The target is bacterial phosphopantetheine adenylyltransferase: MHVVYPGSFDPLTNGHLDVIQRASRLFEKVTVAVLENPSKRGQYLFSAEERLAIIREATAHLANVEAATFSGLLVDFVRRVGAQAIVKGLRAVSDYEYELQMAHLNRQLYPGLETLFILAATRYSFVSSTMVKEIARYGGDVSKLVPPATLRALKAKLGQ

The starting design is a 63-residue minibinder: EILYNVKVYYFDDGKLEKEEFKENATNKEIKEIIKEAIEAIDKGKDVIIFIYDMEGNLVIIIM

Predicted complex (target, then binder):
């Protein structure tokens, strides 16, 4: 089975990497799909190319993982690459009801496209790109929250 | 209140260790199942959860 893991990845965190690594063990092929949303260009810390480079470096040891950018509808990208399912991370039990509602809607809109959720281990439940960026902007140490590739990119972007 | 049928599979070192079935589960009961799955994941096990609506349609897979 070929799966797509979509997100902004601005930037990639250890929580994201955990999902990618677990998906790489479970599926034949994983495409990490970096969202390129033109309406939100000024809201990203990293360009799509920077995010893609970070992911490729952080996943270089995983032979069945690739990364790509996409814009427009996720379902069109999934069909274009020939994948069968979307993978999403589920960090907290409280997100279950929202994700269930979205899964119902997606199945009605896109029959035959399955969504699979990967549960975050407790140690990653509080790690998000937003939290990482806030801590880093205040000079906090995020080295335990992100892969080395992300840490280097953050220091370069923020002049640290 | 919307109810679901839930199948849970636990794996230890790639081998099926346990399976559980919960019929007519509420969202509250499913949250408890997810909490138990996270505890197993923290101990290094794998878990797969299949959630079906009352018509038998697969709605969500959690792993």
């Amino acid at each position: 089975m070929h799966v797509v893991y979509p997100g902004s990845f601005d930037p990639l965190t250890n929580g994201h990497l955990d999902v990618i690594q677990r998906a790489s063990r479970l599926f034949e092929k994983v495409t990490v799909a970096v969202l390129e949303n033109p309406s939100k260009r000024g809201q990203y810390l990293f360009s799509a190319e920077e995010r893609l480079a970070i992911i490729r470096e952080a996943t270089a040891h995983l032979a069945n993982v690739e990364a790509a950018t996409f814009s427009g509808l996720l379902v069109d990208f999934v069909r274009r690459v020939g994948a069968q399912a979307i993978v999403k991370g589920l960090r907290a039990v409280s997100d279950y009801e929202y994700e269930l509602q979205m899964a119902h809607l997606n199945r009605q809109l896109y029959p035959g496209l399955e969504t699979l959720f990967i549960l975050a281990a407790t140690r990653y439940s509080f790690v998000s790109s937003t939290m990482v960026k806030e801590i880093a902007r205040y000079g906090g140490d995020v080295s335990k929250l992100v892969p080395p590739a992300t840490l280097r990119a953050l220091k370069a972007k923020l002049g640290q | 209140e919307i109810l679901y049928n839930v199948k849970v599979y636990y794996f230890d070192d790639g081998k099926l260790e346990k399976e559980e079935f919960k019929e007519n589960a509420t969202n509250k009961e499913i949250k408890e199942i997810i909490k138990e799955a996270i505890e197993a994941i923290d101990k290094g096990k794998d878990v797969i959860i299949f959630i079906y609506d009352m018509e038998g349609n697969l709605v969500i897979i959690i792993m």

The site combines a target strand around Phe117 and Leu119, the loop that follows it to Thr122, and a helical surface bearing Val93, Tyr96, Glu97 and Leu100. The binder's fourth strand pairs with the target strand, while its first helix reaches from the helical surface to the loop. Structures and changes in binding alike come from a computer model's assessment of predicted interfaces, not from measurement. Each variant is built on and compared with the reference, the best design so far.

What happens with serine in place of Ile41 in the binder's helix and aspartate in place of Met63 at the end of its fourth strand?

The predicted effect is negative, so the starting design remains the reference. Ile41 rests against target Leu119 and Ala121, while Met63 meets target Leu26 and Phe27 and helps pair the strands. The variant cannot be placed reliably on the target. Polar groups probably suit these greasy spots poorly, but neither mutation can be blamed alone.

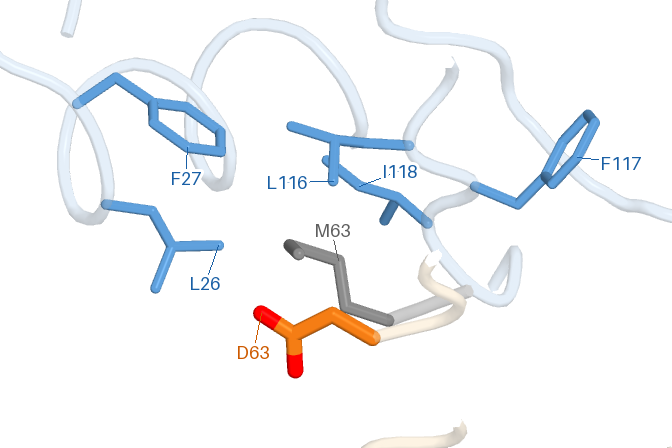
Aspartate (orange) in place of binder Met63 (gray), with target Leu26, Phe27, Leu116, Phe117 and Ile118 (blue). Here and below, any dashes link polar atoms that lie close in one sampled model; the discussion ignores those that don't recur across predictions.

How does the binder fare with leucine in place of Ile34 in its helix?

Here the predicted effect is positive, and Leu34 enters the reference. Leucine keeps isoleucine's contacts with target Val93 and Tyr96 and also reaches Leu119. Moving the branch farther from the backbone may let a side chain of the same size bridge the target's helix and strand.

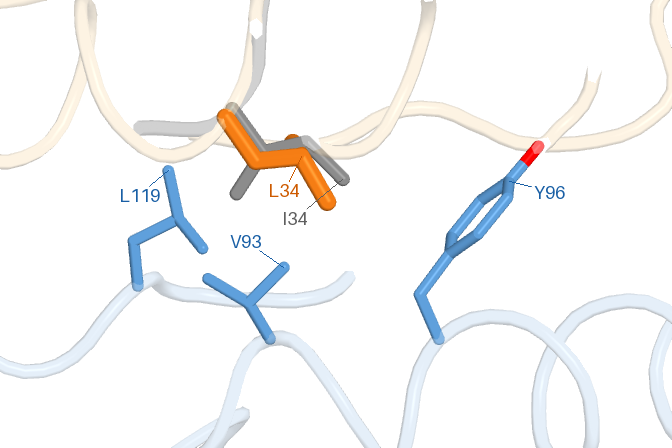
Leucine in place of binder Ile34, with target Val93, Tyr96 and Leu119.

What follows from tyrosine in place of both Asn27 in the binder's helix and Asn57 in a loop?

The pair has a negative predicted effect and is dropped. Asn27 touches target Glu97, whereas Tyr27 also hydrogen-bonds to its backbone and meets target Tyr96. Tyr57 only grazes target Arg107. Despite some new packing elsewhere, binder Ile30 loses target Tyr96 and binder Lys31 loses target Val93, so the added bulk may disturb the helix's fit.

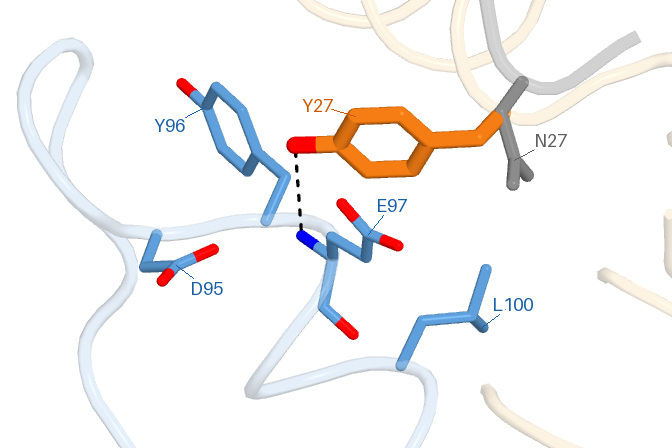
Tyrosine in place of binder Asn27, with target Asp95, Tyr96, Glu97 and Leu100.

What does lysine in place of Glu55, in a binder loop, do?

Its predicted effect is neutral, and Glu55 stays. Neither side chain has a lasting contact with the target, which may be why reversing the charge matters so little.

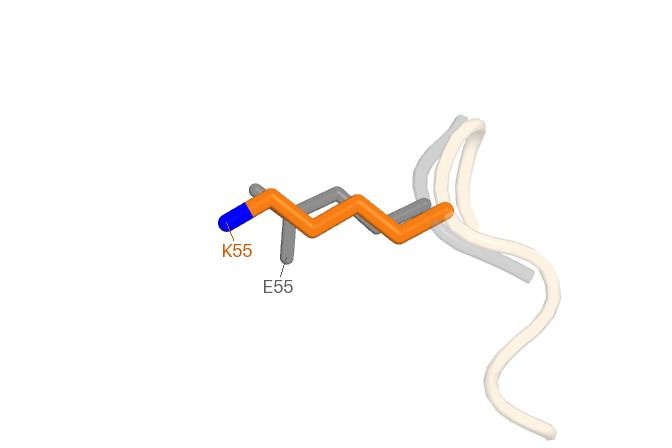
Lysine in place of binder Glu55, with no target residue near enough to show.

How do leucine in place of Asn27 and phenylalanine in place of Leu34, both in the binder's helix, affect the design?

Together their predicted effect is negative, and the reference stands. Leu27 still touches target Glu97, but Phe34 keeps only target Tyr96, giving up Val93 and Leu119. A rigid ring may fit this space less well than leucine, though the two mutations are not tested separately.

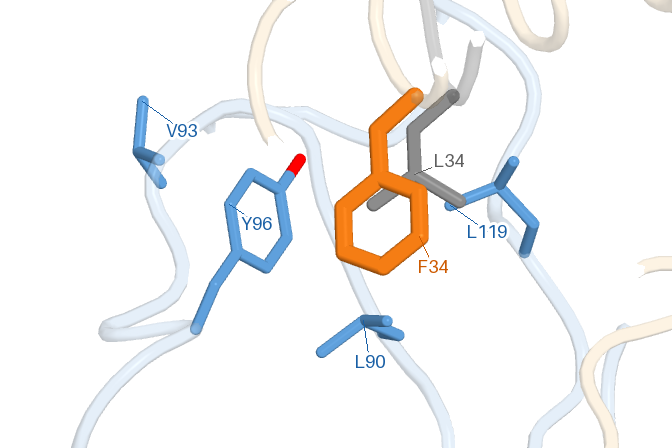
Phenylalanine in place of binder Leu34, with target Leu90, Val93, Tyr96 and Leu119.

What about glutamate in place of Asn27 and valine in place of Lys31, in the same helix?

The predicted effect is negative, so neither is kept. Val31 lies against target Val93 and Tyr96 but cannot form lysine's salt bridge with target Glu97. Glu27 loses the contact with that glutamate too and merely brushes target Leu100. Removing a positive charge and adding a negative one near an acidic residue is a plausible cause.

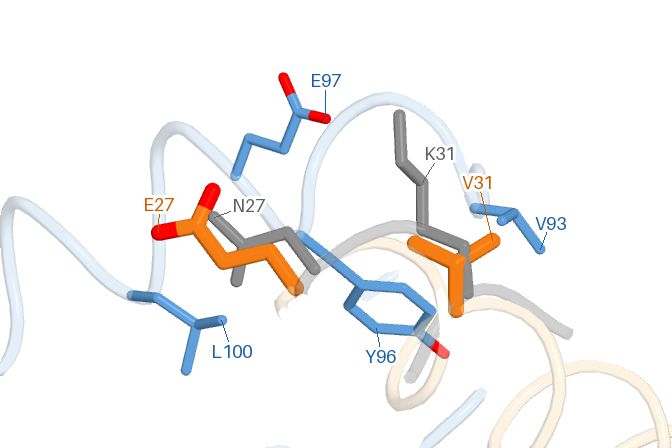
Valine in place of binder Lys31 and glutamate in place of Asn27, with target Val93, Tyr96, Glu97 and Leu100.

What comes of threonine in place of Ile61 in the binder's fourth strand?

Predicted binding is essentially unchanged, and the reference keeps isoleucine. Both residues touch target Leu116 and share a backbone hydrogen bond with target Phe117. Threonine, like isoleucine, branches close to the backbone and suits a strand, which may explain the tolerance.

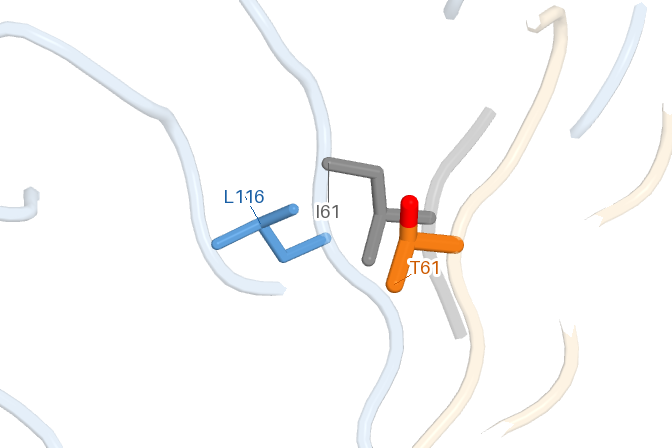
Threonine in place of binder Ile61, with target Leu116.

What happens when valine in place of Ile60 accompanies threonine in place of Ile61 on that strand?

The predicted effect is strongly positive, and both mutations join the reference. Val60 retains isoleucine's contacts with target Leu100 and Phe117 and adds Thr115, with which binder Thr61 now forms a backbone hydrogen bond. A smaller side chain at 60 may let the strands pair over a longer stretch. Since Thr61 alone is neutral, the gain comes from Val60 or from the combination.

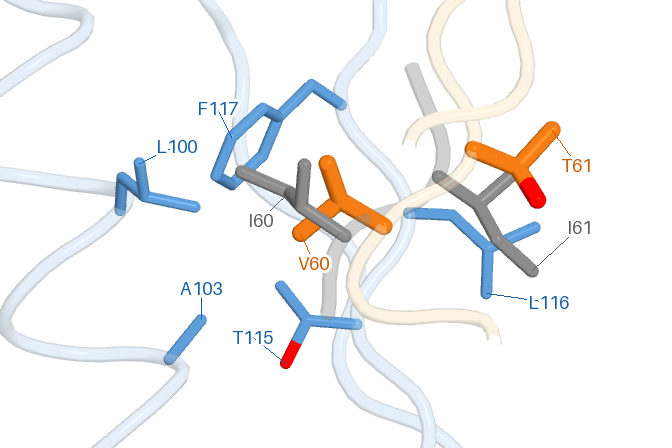
Valine in place of binder Ile60 and threonine in place of Ile61, with target Leu100, Ala103, Thr115, Leu116 and Phe117.

How does threonine in place of Ile38 in the binder's helix compare?

It has a negative predicted effect and is set aside. Isoleucine sits against target Leu119, whereas threonine only skims Leu119, Ala120 and Thr122. The backbone bond from binder Thr61 to target Thr115 also disappears. A hydroxyl group is probably a poor partner for the target's nonpolar leucine.

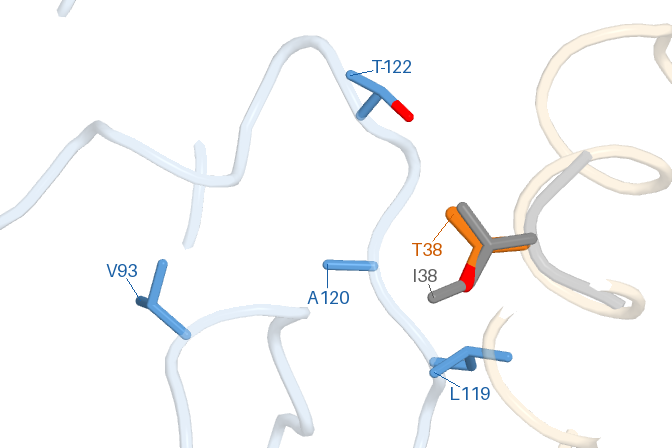
Threonine in place of binder Ile38, with target Val93, Leu119, Ala120 and Thr122.

What results from aspartate in place of Asn57 in a binder loop and phenylalanine in place of Ile62 in the fourth strand?

The predicted effect is strongly negative, leaving the reference as it is. Residue 57 hardly reaches target Arg107 in either form. Phe62 keeps isoleucine's contacts with target Tyr96, Phe117 and Leu119 and adds Leu90, but the backbone of binder Leu58 loses its hydrogen bond to target Arg107. The ring may crowd the interface, although this pair alone cannot establish that.

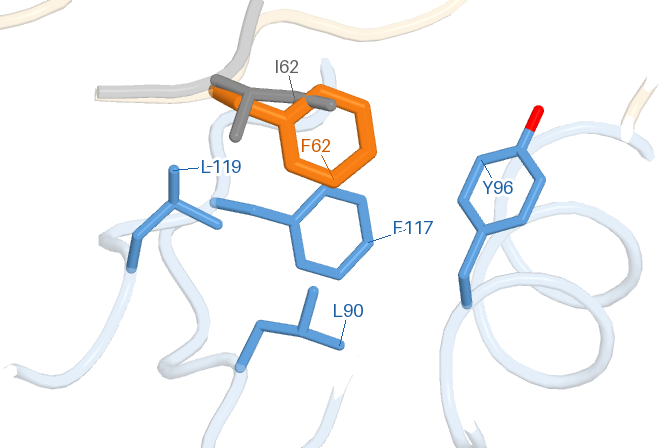
Phenylalanine in place of binder Ile62, with target Leu90, Tyr96, Phe117 and Leu119.

What is the effect of glutamine in place of Asp42 in the binder's helix?

In the prediction it is strongly negative, and Asp42 is retained. Aspartate nestles against target Thr122 and hydrogen-bonds to both its backbone and its side chain. With glutamine, no dependable bound arrangement emerges. This suggests that the short, charged side chain is an anchor that a longer, neutral amide cannot replace.

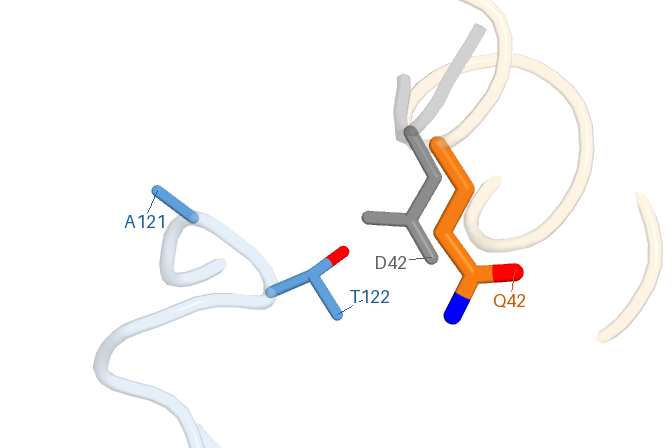
Glutamine in place of binder Asp42, with target Ala121 and Thr122.

How does the design respond to lysine in place of Ile30 in its helix?

A large negative effect is predicted, so Ile30 stays. Either residue touches target Tyr96, but with lysine present, binder Ile62 loses its own contact with that ring. The contacts explain little of so large a change; the cost may lie in putting a charge into a hydrophobic cluster.

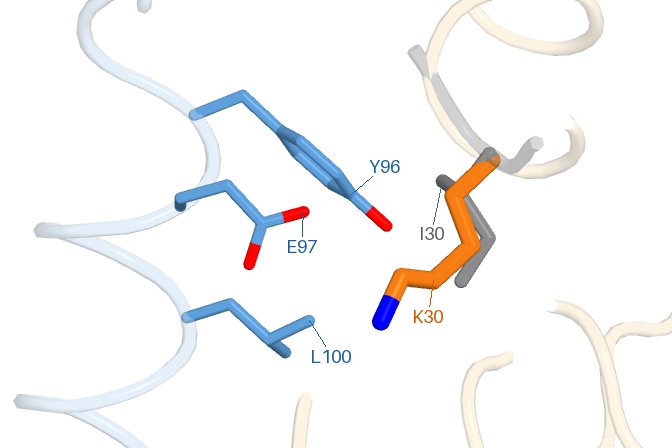
Lysine in place of binder Ile30, with target Tyr96, Glu97 and Leu100.

What about valine in place of both Ile38 in the binder's helix and Ile51 in its third strand?

The predicted effect is positive, and this variant becomes the reference. Residue 38 still rests on target Leu119, and residue 51 still only grazes target Tyr96. The contacts do not explain the gain, and neither valine can take sole credit. Valine is about the size of threonine, so the earlier setback at 38 more likely reflects polarity than lost bulk.

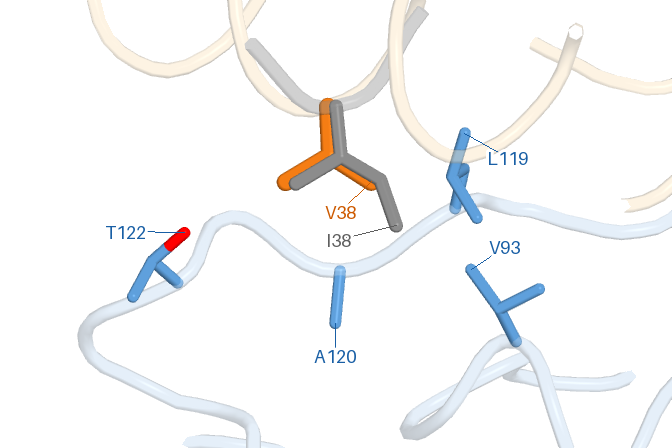
Valine in place of binder Ile38, with target Val93, Leu119, Ala120 and Thr122.

What does phenylalanine in place of binder Ile62 do on its own?

Its predicted effect is strongly negative, and it is discarded. The ring keeps target Phe117 and Leu119 but trades Tyr96 for Leu90, while binder Val60 loses target Thr115. Both variants carrying Phe62 fare much worse than their references, suggesting that the ring is too bulky here, with or without Asp57.

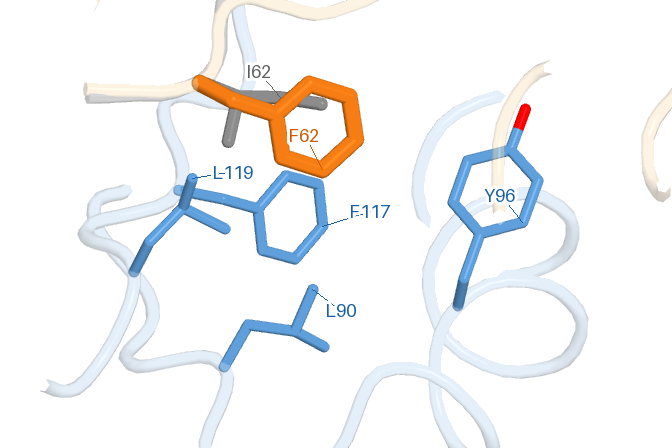
Phenylalanine in place of binder Ile62, shown among target Leu90, Tyr96, Phe117 and Leu119.

What follows from tryptophan in place of Tyr10 in the binder's first strand?

A positive effect is predicted, and Trp10 is carried forward. Neither ring makes a consistent contact with the target, so the interface offers no explanation. An influence on the binder's own fold is possible.

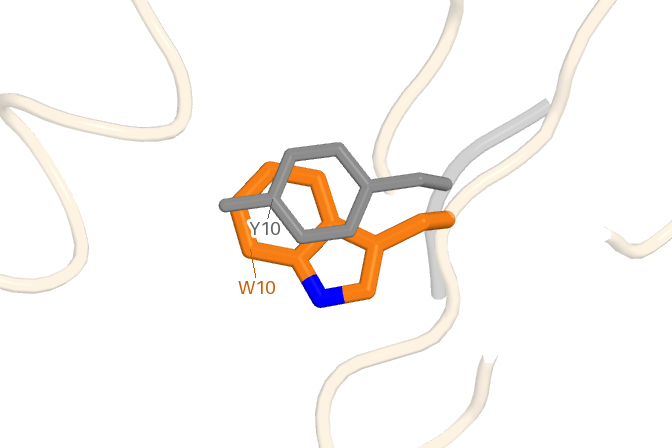
Tryptophan in place of binder Tyr10, with no target residue near enough to show.

How do serine in place of Val59 and tyrosine in place of Val60, in the binder's fourth strand, turn out?

Their predicted effect is strongly negative, and both valines remain. Residue 59 exchanges packing against target His104 for a backbone hydrogen bond to Arg107. Tyr60 keeps target Leu100 and Phe117 but swaps Thr115 for Ala103, and binder Thr61 loses its backbone bond to that threonine. The large ring may hold the strands apart, though serine could also contribute.

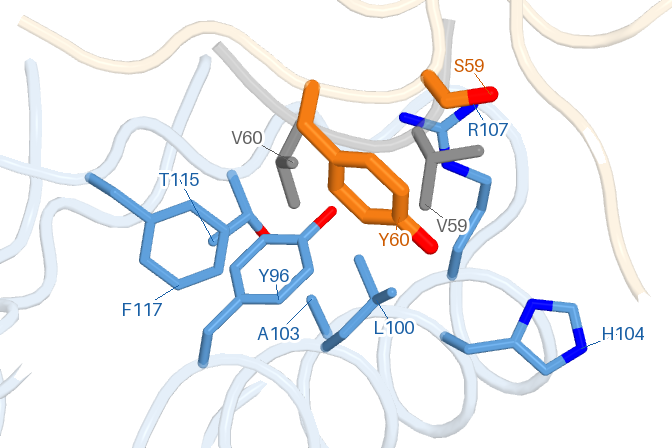
Tyrosine in place of binder Val60 and serine in place of Val59, with target residues including Leu100, His104, Arg107 and Thr115.

What happens with glutamate in place of Asp42 in the binder's helix?

The predicted effect is negative, and aspartate stays. Glutamate still hydrogen-bonds to target Thr122 but loses the packing and the bond to its backbone. Since the charge is preserved, length appears to matter. The larger penalty for glutamine, on an earlier reference, suggests that charge matters too.

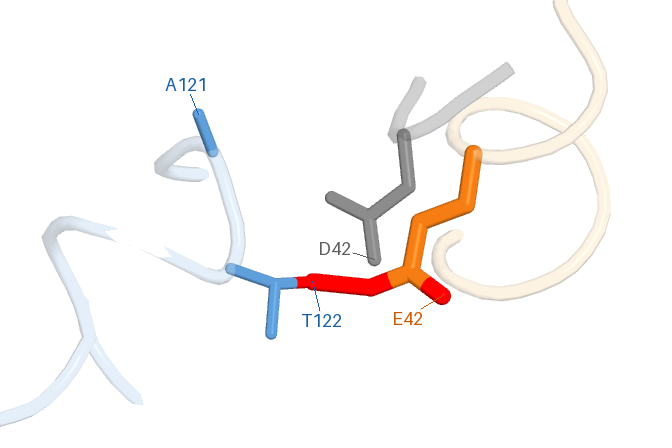
Glutamate in place of binder Asp42, with target Ala121 and Thr122.

The best design overall carries Trp10, Leu34, Val38, Val51, Val60 and Thr61, and their combined predicted effect relative to the start is strongly positive. Its interface is modelled with confidence, and its sequence is: EILYNVKVYWFDDGKLEKEEFKENATNKEIKEILKEAVEAIDKGKDVIIFVYDMEGNLVVTIM

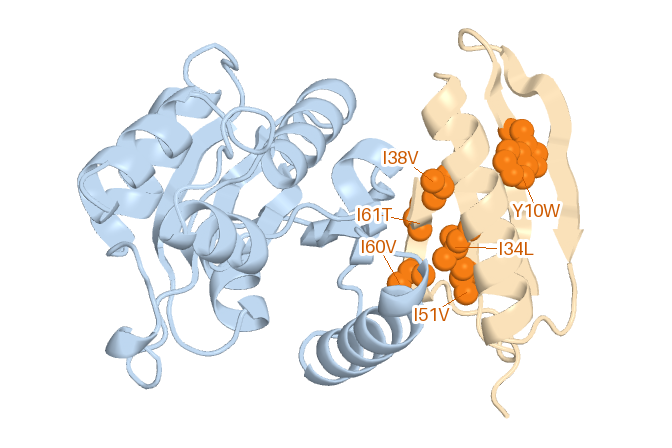
The whole final complex, with the target pale blue, the binder pale orange and side chains that differ from the start as orange spheres.

For this target, the predictions favor a binder strand that pairs with the backbone of target Thr115, Phe117 and Leu119 through binder positions 61 and 63. Its side chains are best kept compact and branched, with valine at 59 and 60, threonine at 61 alongside that smaller residue 60, and isoleucine at 62. Methionine at 63 supplies a nonpolar contact with target Leu26.

On the binder's helix, they favor aliphatic residues against target Val93, Tyr96 and Leu119: isoleucine at 30 and 41, leucine at 34 and valine at 38. Two charged binder residues flank this patch, Lys31 pairing with target Glu97 and the short Asp42 holding target Thr122. Binder Trp10 is favored as well, as is Val51 together with Val38, for reasons the contacts do not reveal.

The predictions weigh most clearly against phenylalanine at binder position 62, lysine at 30, threonine at 38 and longer side chains at 42. With less certainty, because the mutations come in pairs, they also discourage aromatic rings at 27, 34 and 60, polar residues at 41, 59 and 63, and a more negative surface facing target Glu97.